The target is the bacterial ribonuclease P protein component.

Target sequence: MKSFSLTKDERILKRTDFIRKSFKVKKRTFPHFSVIIKPNSLGRTRLGLAVGKNTGKAVQRNRIKRLLREFFRRSKDKFPPSRDIIIVVLKGSDPLTYRQVFEELTPLLV

Starting binder sequence: EEEEEEDLAAVFVFLLRQFGDISPESYPALIEALRRGDKEKFLRLAKEVFGEEEYEMIKYLANLYWDQ

Backbone model:
């Protein structure tokens, strides 16, 4: 006779599934960017950038990061308050000028 | 432009695909850690896979997701 039993430690209890939840964020889509917007409790608005390696060479990626940081810096007081703003640069984007970045992302400002 | 709601887990997957450097063997482990809610394992794997700037953003999103 061959028998074995699964102990309680050998069964995966699904408690981690109960902690995981569907968390919704607002997303605004523009021709060259996807922008994710999340309220925060910090009393100030913060910027995050996602520029993947598939969007260009390092020089091009660093350039677009600088343009986006400059847009945020110049517009900081015009963003909705207490938001985390994440700007995702979309694959296949052509090089952009500061004017193009500003004009495209102006709808984020109030 | 259009506003829409997006699942934060889907944002993680979207960001992982945007970075494009993830080795095929690392990608499934990252997604599984995310799906199982294993924050510690997820961050450990992400730190090995992403560059420092990208990791900081991934860590920020993970804290939003798990630390509410």
């Amino acid at each position: 006779m061959k028998s074995f039993s699964l102990t309680k430690d050998e069964r995966i209890l699904k408690r981690t599934d109960f902690i995981r939840k569907s968390f919704k964020v607002k997303k605004r889509t523009f021709p060259h960017f996807s922008v994710i917007i999340k309220p925060n409790s910090l009393g100030r608005t913060r910027l995050g950038l996602a520029v993947g390696k598939n969007t260009g060479k390092a020089v091009q990626r660093n350039r677009i990061k600088r343009l986006l940081r400059e847009f945020f810096r110049r517009s900081k007081d015009k963003f909705p308050p207490s938001r985390d703003i994440i700007i995702v640069v979309l694959k296949g984007s052509d090089p952009l000028t500061y004017r193009q970045v500003f004009e495209e992302l102006t709808p984020l400002l109030v | 432009e259009e506003e829409e709601e997006e699942d934060l887990a889907a944002v993680f997957v979207f960001l992982l695909r945007q970075f494009g450097d993830i080795s095929p063997e690392s990608y499934p482990a990252l997604i599984e850690a995310l799906r199982r809610g294993d924050k510690e394992k997820f961050l450990r794997l992400a730190k090995e896979v992403f560059g420092e700037e990208e990791y900081e953003m991934i860590k920020y999103l993970a804290n939003l997701y798990w630390d509410q």

All structures and binding effects here are computational predictions, not measurements.

Trial 1. Flagging E to Q at position 6 with Q to D at position 68: predicted binding is probably indistinguishable from that of the parent, the starting design. One mutation removes a negative charge from the binder's opening strand and the other adds one to its tail. Neither design settles into a reliable placement on the target.

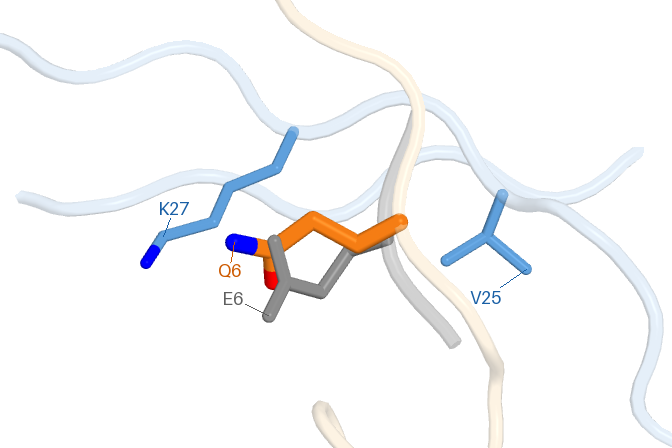
E to Q at position 6 near target V25 and K27, with the old side chain gray, the new one orange and target residues blue. Throughout, dashed lines are the polar contacts of just the one model drawn; the discussion ignores those that don't recur across predictions.

Trial 2. With E to Y at position 1 and L to R at position 8, the predicted grip on the target is looser than before. The strand's tip becomes aromatic, and a hydrophobic residue in helix 1 becomes charged. The binding mode stays uncertain, so contacts cannot explain the loss.

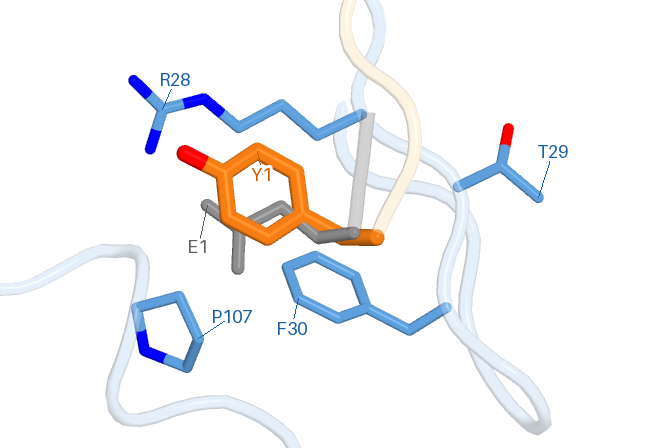
E to Y at position 1, with target R28, T29 and F30.

Trial 3. Note re M to Y at position 57: weakens predicted affinity for the target. A flexible side chain in helix 4 gives way to a bulky ring. It may be harder to accommodate, but neither design docks dependably enough to show this.

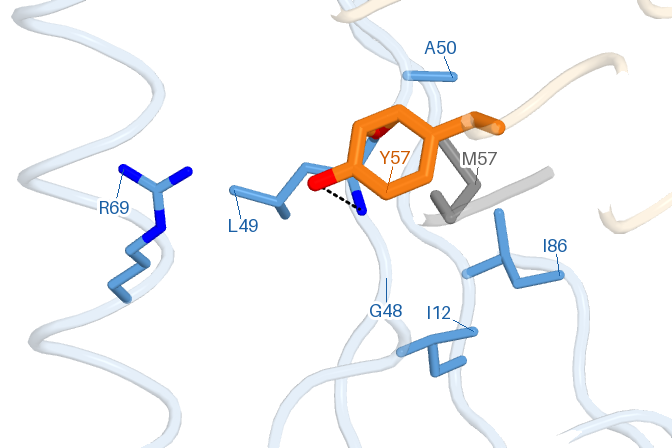
M to Y at position 57, with target G48, A50, R69 and I86.

Trial 4. Entry type: variant. Change: E to S at position 2. Verdict: neutral for predicted binding. Shortening this strand residue and removing its charge leaves the placement unresolved, and the parent stays.

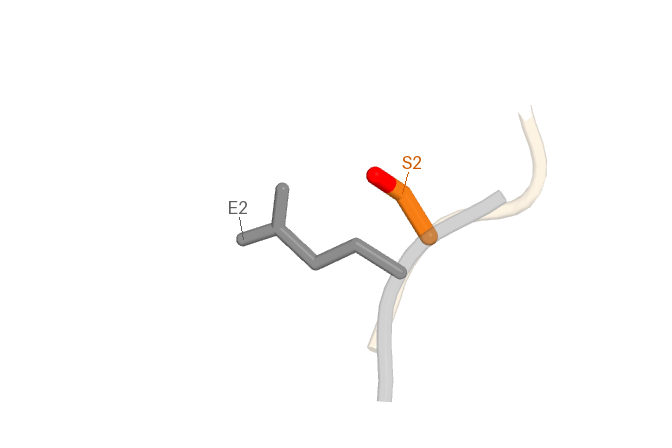
E to S at position 2, with no target residue close enough to be drawn.

Trial 5. Flagging E to D at position 2 with D to G at position 7: probably looser than the parent, by prediction. Both lie in the strand. Glycine adds flexibility and aspartate is a poor strand former, but without trustworthy contacts either cause is conjecture.

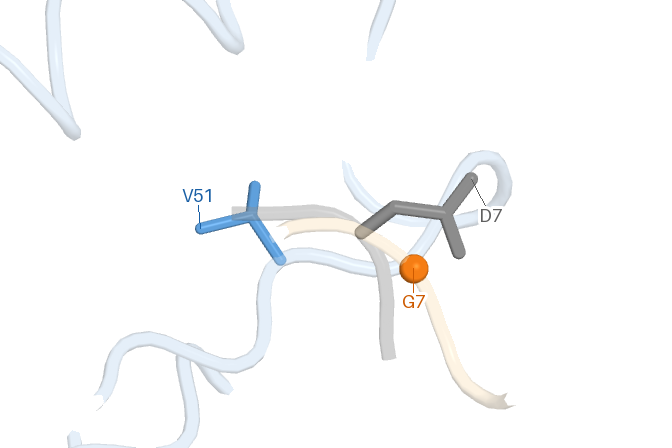
D to G at position 7 near target V51, with the old binder laid onto the new pose.

Trial 6. The variant with V to L at position 11 and Y to N at position 65 has a looser modelled grip than before. Helix 1 gains a little bulk and helix 4 loses an aromatic ring. No firm interface exists to account for the drop.

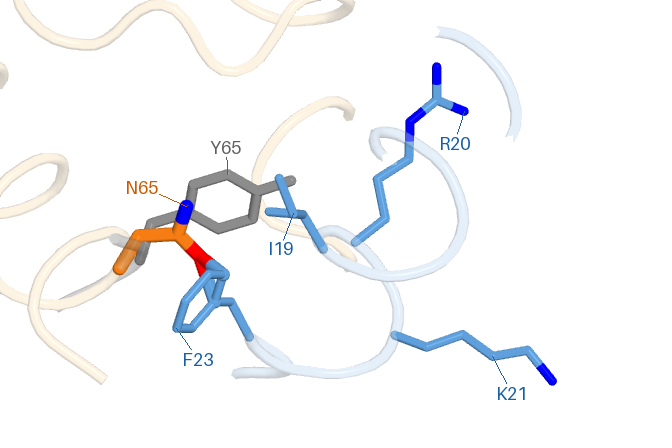
Y to N at position 65, with target I19, R20, K21 and F23.

Trial 7. Note re E to I at position 6 with Y to H at position 65: leaves predicted affinity about as is. The strand gains a branched hydrophobic residue and helix 4 gets a smaller, more polar ring. Docking remains uncertain, and neither mutation is kept.

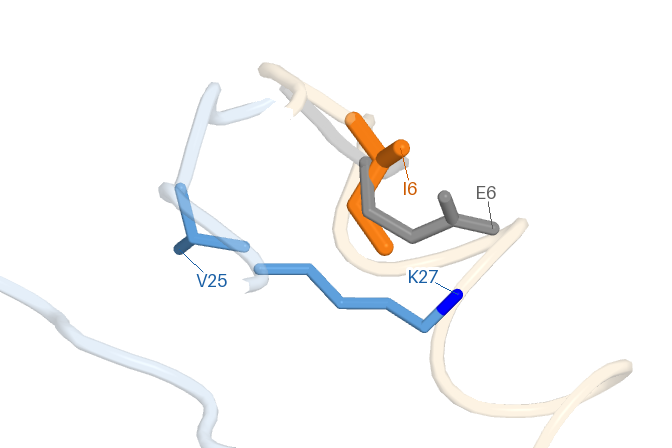
E to I at position 6, with target V25 and K27.

Trial 8. Entry type: variant. Change: E to W at position 5. Verdict: destabilizing for predicted binding. A large aromatic replaces an acid in the strand, but the model finds no convincing position for the binder, and the loss goes unexplained. The starting design is still the parent.

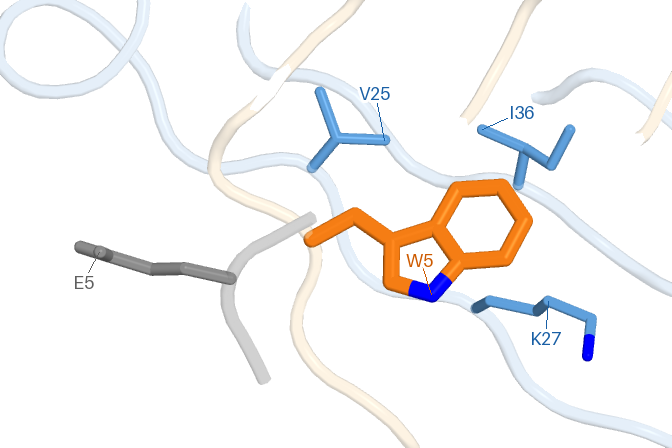
E to W at position 5 near target V25, K27 and I36, with the old binder laid onto the new pose.

Trial 9. Flagging E to I at position 6 with M to V at position 57: predicted to be far tighter than the parent. A well-defined complex appears. Binder I6 makes a backbone-to-backbone hydrogen bond with target V25 and rests against target K27, while binder V57 sits on target G48 and I86.

Isoleucine favors strands, which plausibly helps it pair with the target's strand, and compact valine seems suited to a hydrophobic patch on the sheet. I6 brought no gain alongside H65 in trial 7, and V57 is untested alone, so the credit belongs to the pair. This variant becomes the parent.

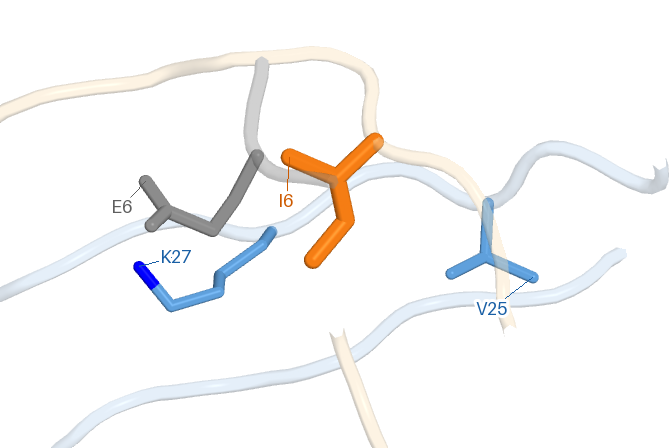
E to I at position 6, with target V25 and K27.

Trial 10. With F to H at position 14 and D to Q at position 21, the computed grip is looser than before. Binder F14, in helix 1, lies against target K27, S34, V88 and L90. Histidine loses V88 and only grazes the rest, suggesting that this largely nonpolar site prefers the bigger, greasier ring. In the following loop, Q21 gives up the contact D21 makes with target N54. Binder A9 and L34 also leave target F18, and binder R35 leaves target L13. Either mutation may contribute.

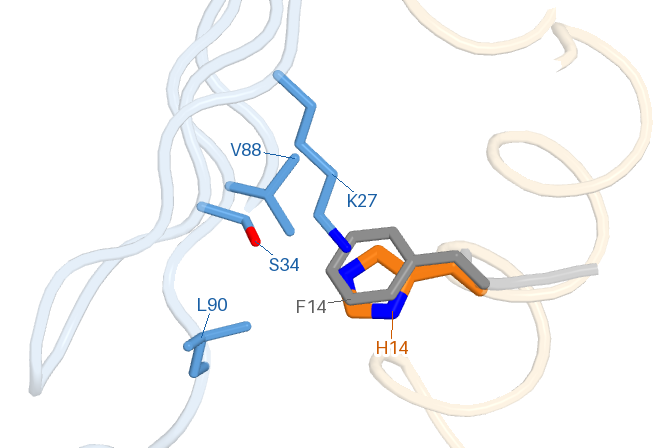
F to H at position 14, with target K27, S34, V88 and L90.

Trial 11. Note re D to S at position 7 with E to Q at position 53: weakens predicted affinity. Binder D7 hydrogen-bonds to target S22, whereas serine merely brushes target F23 and K24. In helix 4, binder E53 forms salt bridges with target K65 and R69. Glutamine still touches K65 and hydrogen-bonds to it, but cannot pair charges. Binder R35 also loses target L13. Removing acids probably hurts against so basic a surface, though the two effects are not separated.

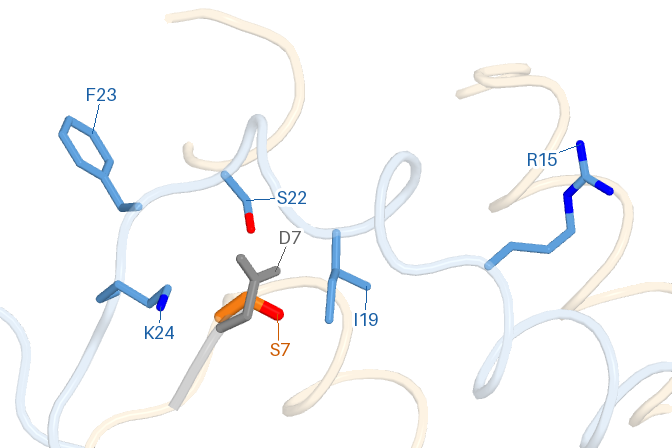
D to S at position 7, with target S22, F23 and K24.

Trial 12. Entry type: variant. Change: E to R at position 4 with A to T at position 9. Verdict: strongly destabilizing for predicted binding. Binder R4 keeps the backbone hydrogen bond to target K27 but loses the salt bridge, putting like charges together. In helix 1, T9 contacts target L13 where A9 contacts target F18. The binder shifts, with its V57 leaving target G48 and its R35 leaving target L13. Charge reversal is a likely cause, and the bulkier threonine may add to it.

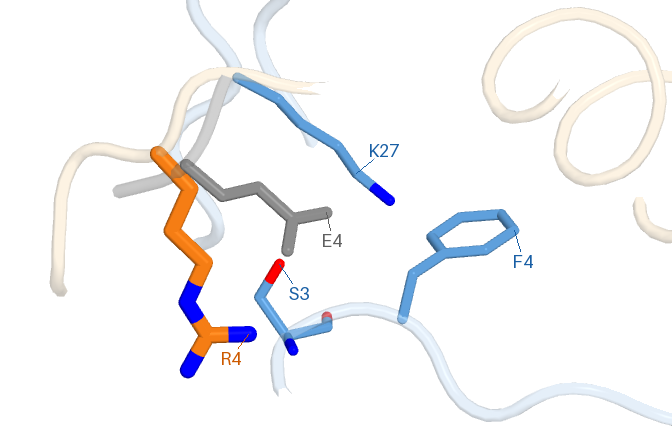
E to R at position 4, with target S3, F4 and K27.

Trial 13. Flagging E to D at position 5 with L to K at position 64: predicted to be much looser than the parent. Binder E5 lies along target K24, and binder L64, in helix 4, along target K38. The variant no longer docks reliably. Aspartate may reach less well and weaken the strand, while the new lysine may repel target K38.

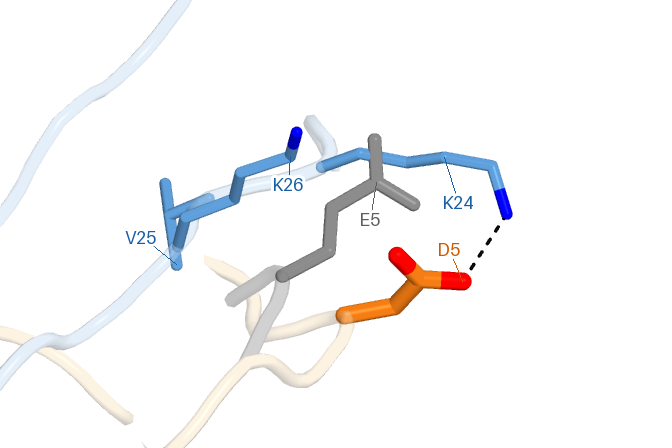
E to D at position 5, with target K24, V25 and K26.

Trial 14. The variant with E to I at position 4 has a far looser predicted grip than before. Binder E4 holds target K27 through both backbone and side chain, and with isoleucine the whole binding mode becomes uncertain. Since isoleucine suits strands, the missing salt bridge is the likelier cause. That reading also fits the arginine in trial 12.

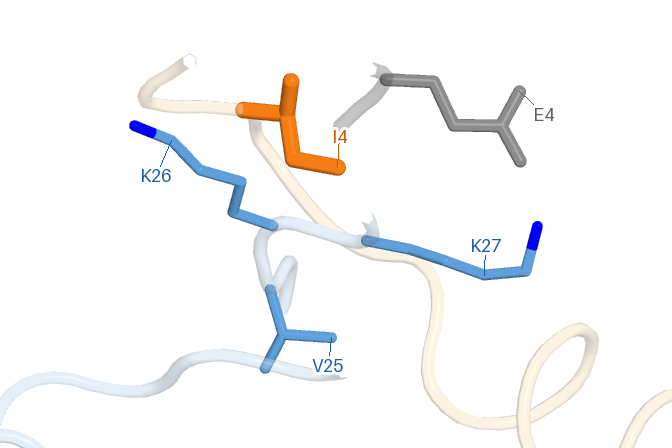
E to I at position 4 near target V25, K26 and K27, with the variant laid onto the earlier design's pose.

Trial 15. Note re R to Q at position 35: leaves expected affinity about as is. Binder R35, in helix 2, touches target L13 and F18, and glutamine keeps only F18. The charge and the L13 contact thus appear dispensable, which makes that contact an unlikely explanation for the losses in trials 10 to 12. The parent is unchanged.

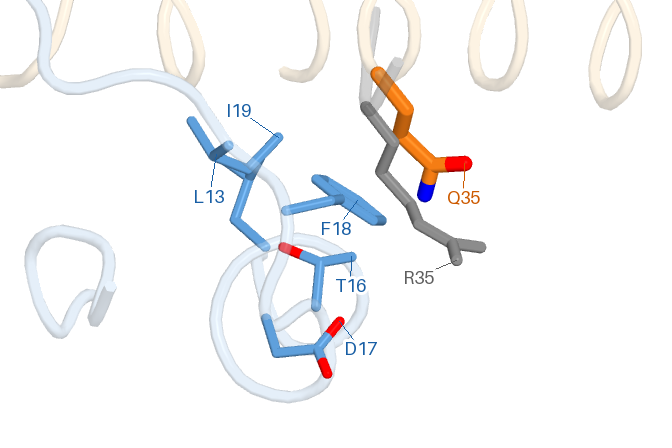
R to Q at position 35, with target L13 and F18.

Trial 16. Entry type: variant. Change: E to W at position 5. Verdict: strongly stabilizing for predicted binding. Binder E5 contacts only target K24, while tryptophan spreads across target K24, V25 and K26. Its broad ring probably covers the nonpolar stems of the lysines. The same mutation hurt in trial 8, so its value seems to depend on I6 and V57 already positioning the binder. W5 joins them in the new parent.

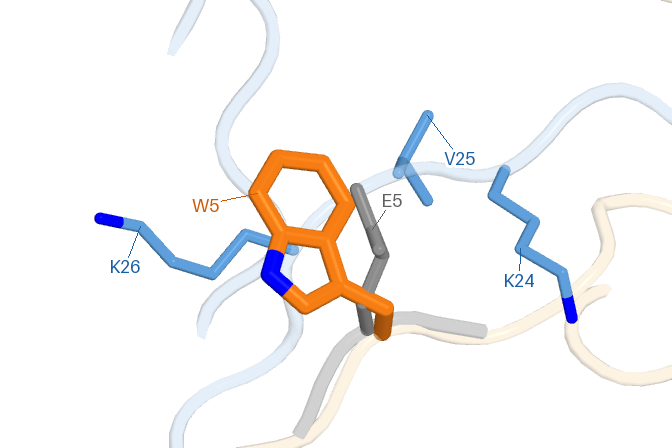
E to W at position 5, with target K24, V25 and K26.

Trial 17. Flagging V to Y at position 57 with W to Q at position 66: much looser than the parent in the prediction. Binder V57 sits against target G48 and I86, and binder W66, also in helix 4, leans on target R20 and hydrogen-bonds to it through the backbone. The variant has no dependable placement. Tyrosine may crowd the sheet, consistent with trial 3, but losing the tryptophan could matter too.

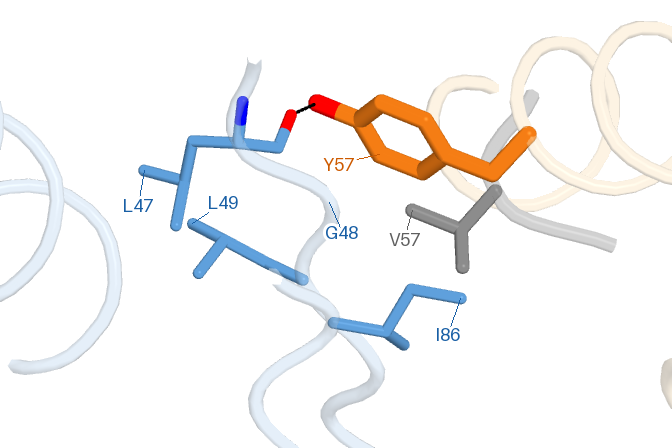
V to Y at position 57, with target L47, G48, L49 and I86.

Trial 18. With R to L at position 17 and L to Q at position 34, the modelled grip is far looser than before. In helix 1, R17 only skims target K91, while L17 meets target L13. In helix 2, Q34 keeps leucine's contact with target F18 and adds a hydrogen bond to the backbone of target I19. Binder F19 also gains target A50.

However, binder I6 loses its packing against target V25, binder L8 its backbone bond to target F23, and binder R35 its contact with target F18. The disturbed strand pairing plausibly outweighs the additions.

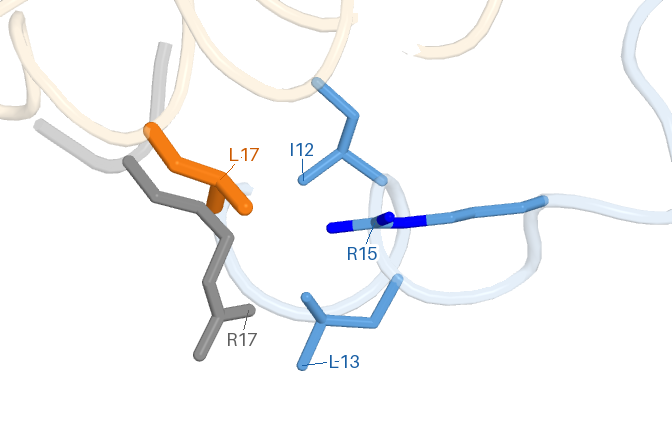
R to L at position 17, with target I12, L13 and R15.

Trial 19. Note re F to L at position 19 with P to Q at position 28: improves predicted affinity. Binder F19, in helix 1, touches target V51 and G52. Leucine keeps these, adds target A50 and forms a backbone-to-backbone hydrogen bond with target K53, although binder Q18 loses its backbone bond to target N54. The smaller side chain may let the backbones approach more closely. Position 28, in helix 2, has no lasting target contact either way, but an effect through the fold cannot be excluded. Both mutations are kept.

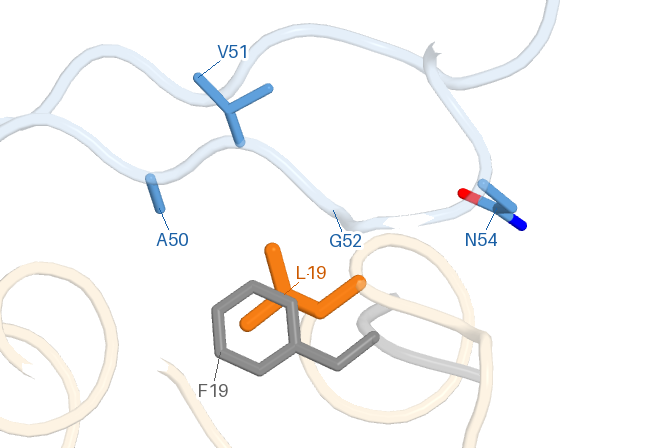
F to L at position 19, with target A50, V51, G52 and N54.

The trial 19 variant is the best design overall. It carries W5, I6, L19, Q28 and V57, has a confidently modelled interface, and is predicted to bind far better than the start.

Final binder sequence: EEEEWIDLAAVFVFLLRQLGDISPESYQALIEALRRGDKEKFLRLAKEVFGEEEYEVIKYLANLYWDQ

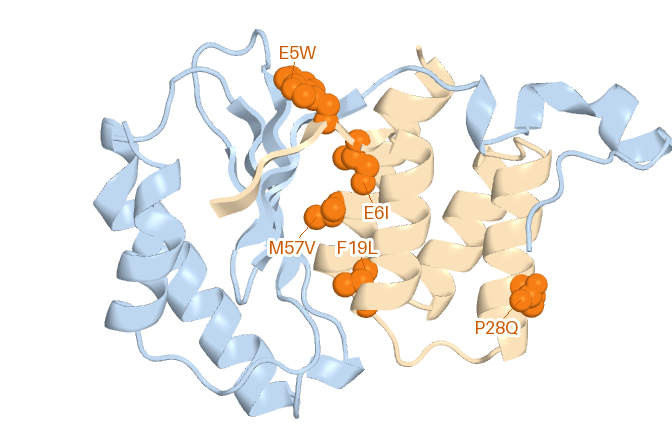
The whole final complex, with the target pale blue, the binder pale orange and side chains that differ from the start as orange spheres.

Against this target, the predictions favor a strand paired along the exposed edge from target F23 to T29, with backbone hydrogen bonds from binder positions 2, 4, 6 and 8. They favor glutamate at 4 facing target K27, a broad aromatic at 5 over target K24 to K26 once the binder is anchored, and a branched hydrophobic residue at 6.

Behind the strand, they favor nonpolar helix faces: phenylalanine at binder position 14 against target V88 and L90, leucine at 19 beside target A50 to G52, and compact valine at 57 over target G48 and I86. Binder Y60 and L61 also cover I86, binder L64 meets target K38, and binder A9 and L34 meet target F18. Acids complement the basic surface, with binder E53 and E54 pairing with target K65, and E53 also with target R69. Several of these preferences rest on paired mutations or modelled contacts alone, whereas positions 4 and 5 have direct support from single mutations.

The predictions argue against removing or reversing the charge at binder position 4 and against tyrosine at 57. More tentatively, they disfavor a polar ring at 14, a neutral residue at 53, lysine at 64, and any new contact that comes at the cost of the strand pairing.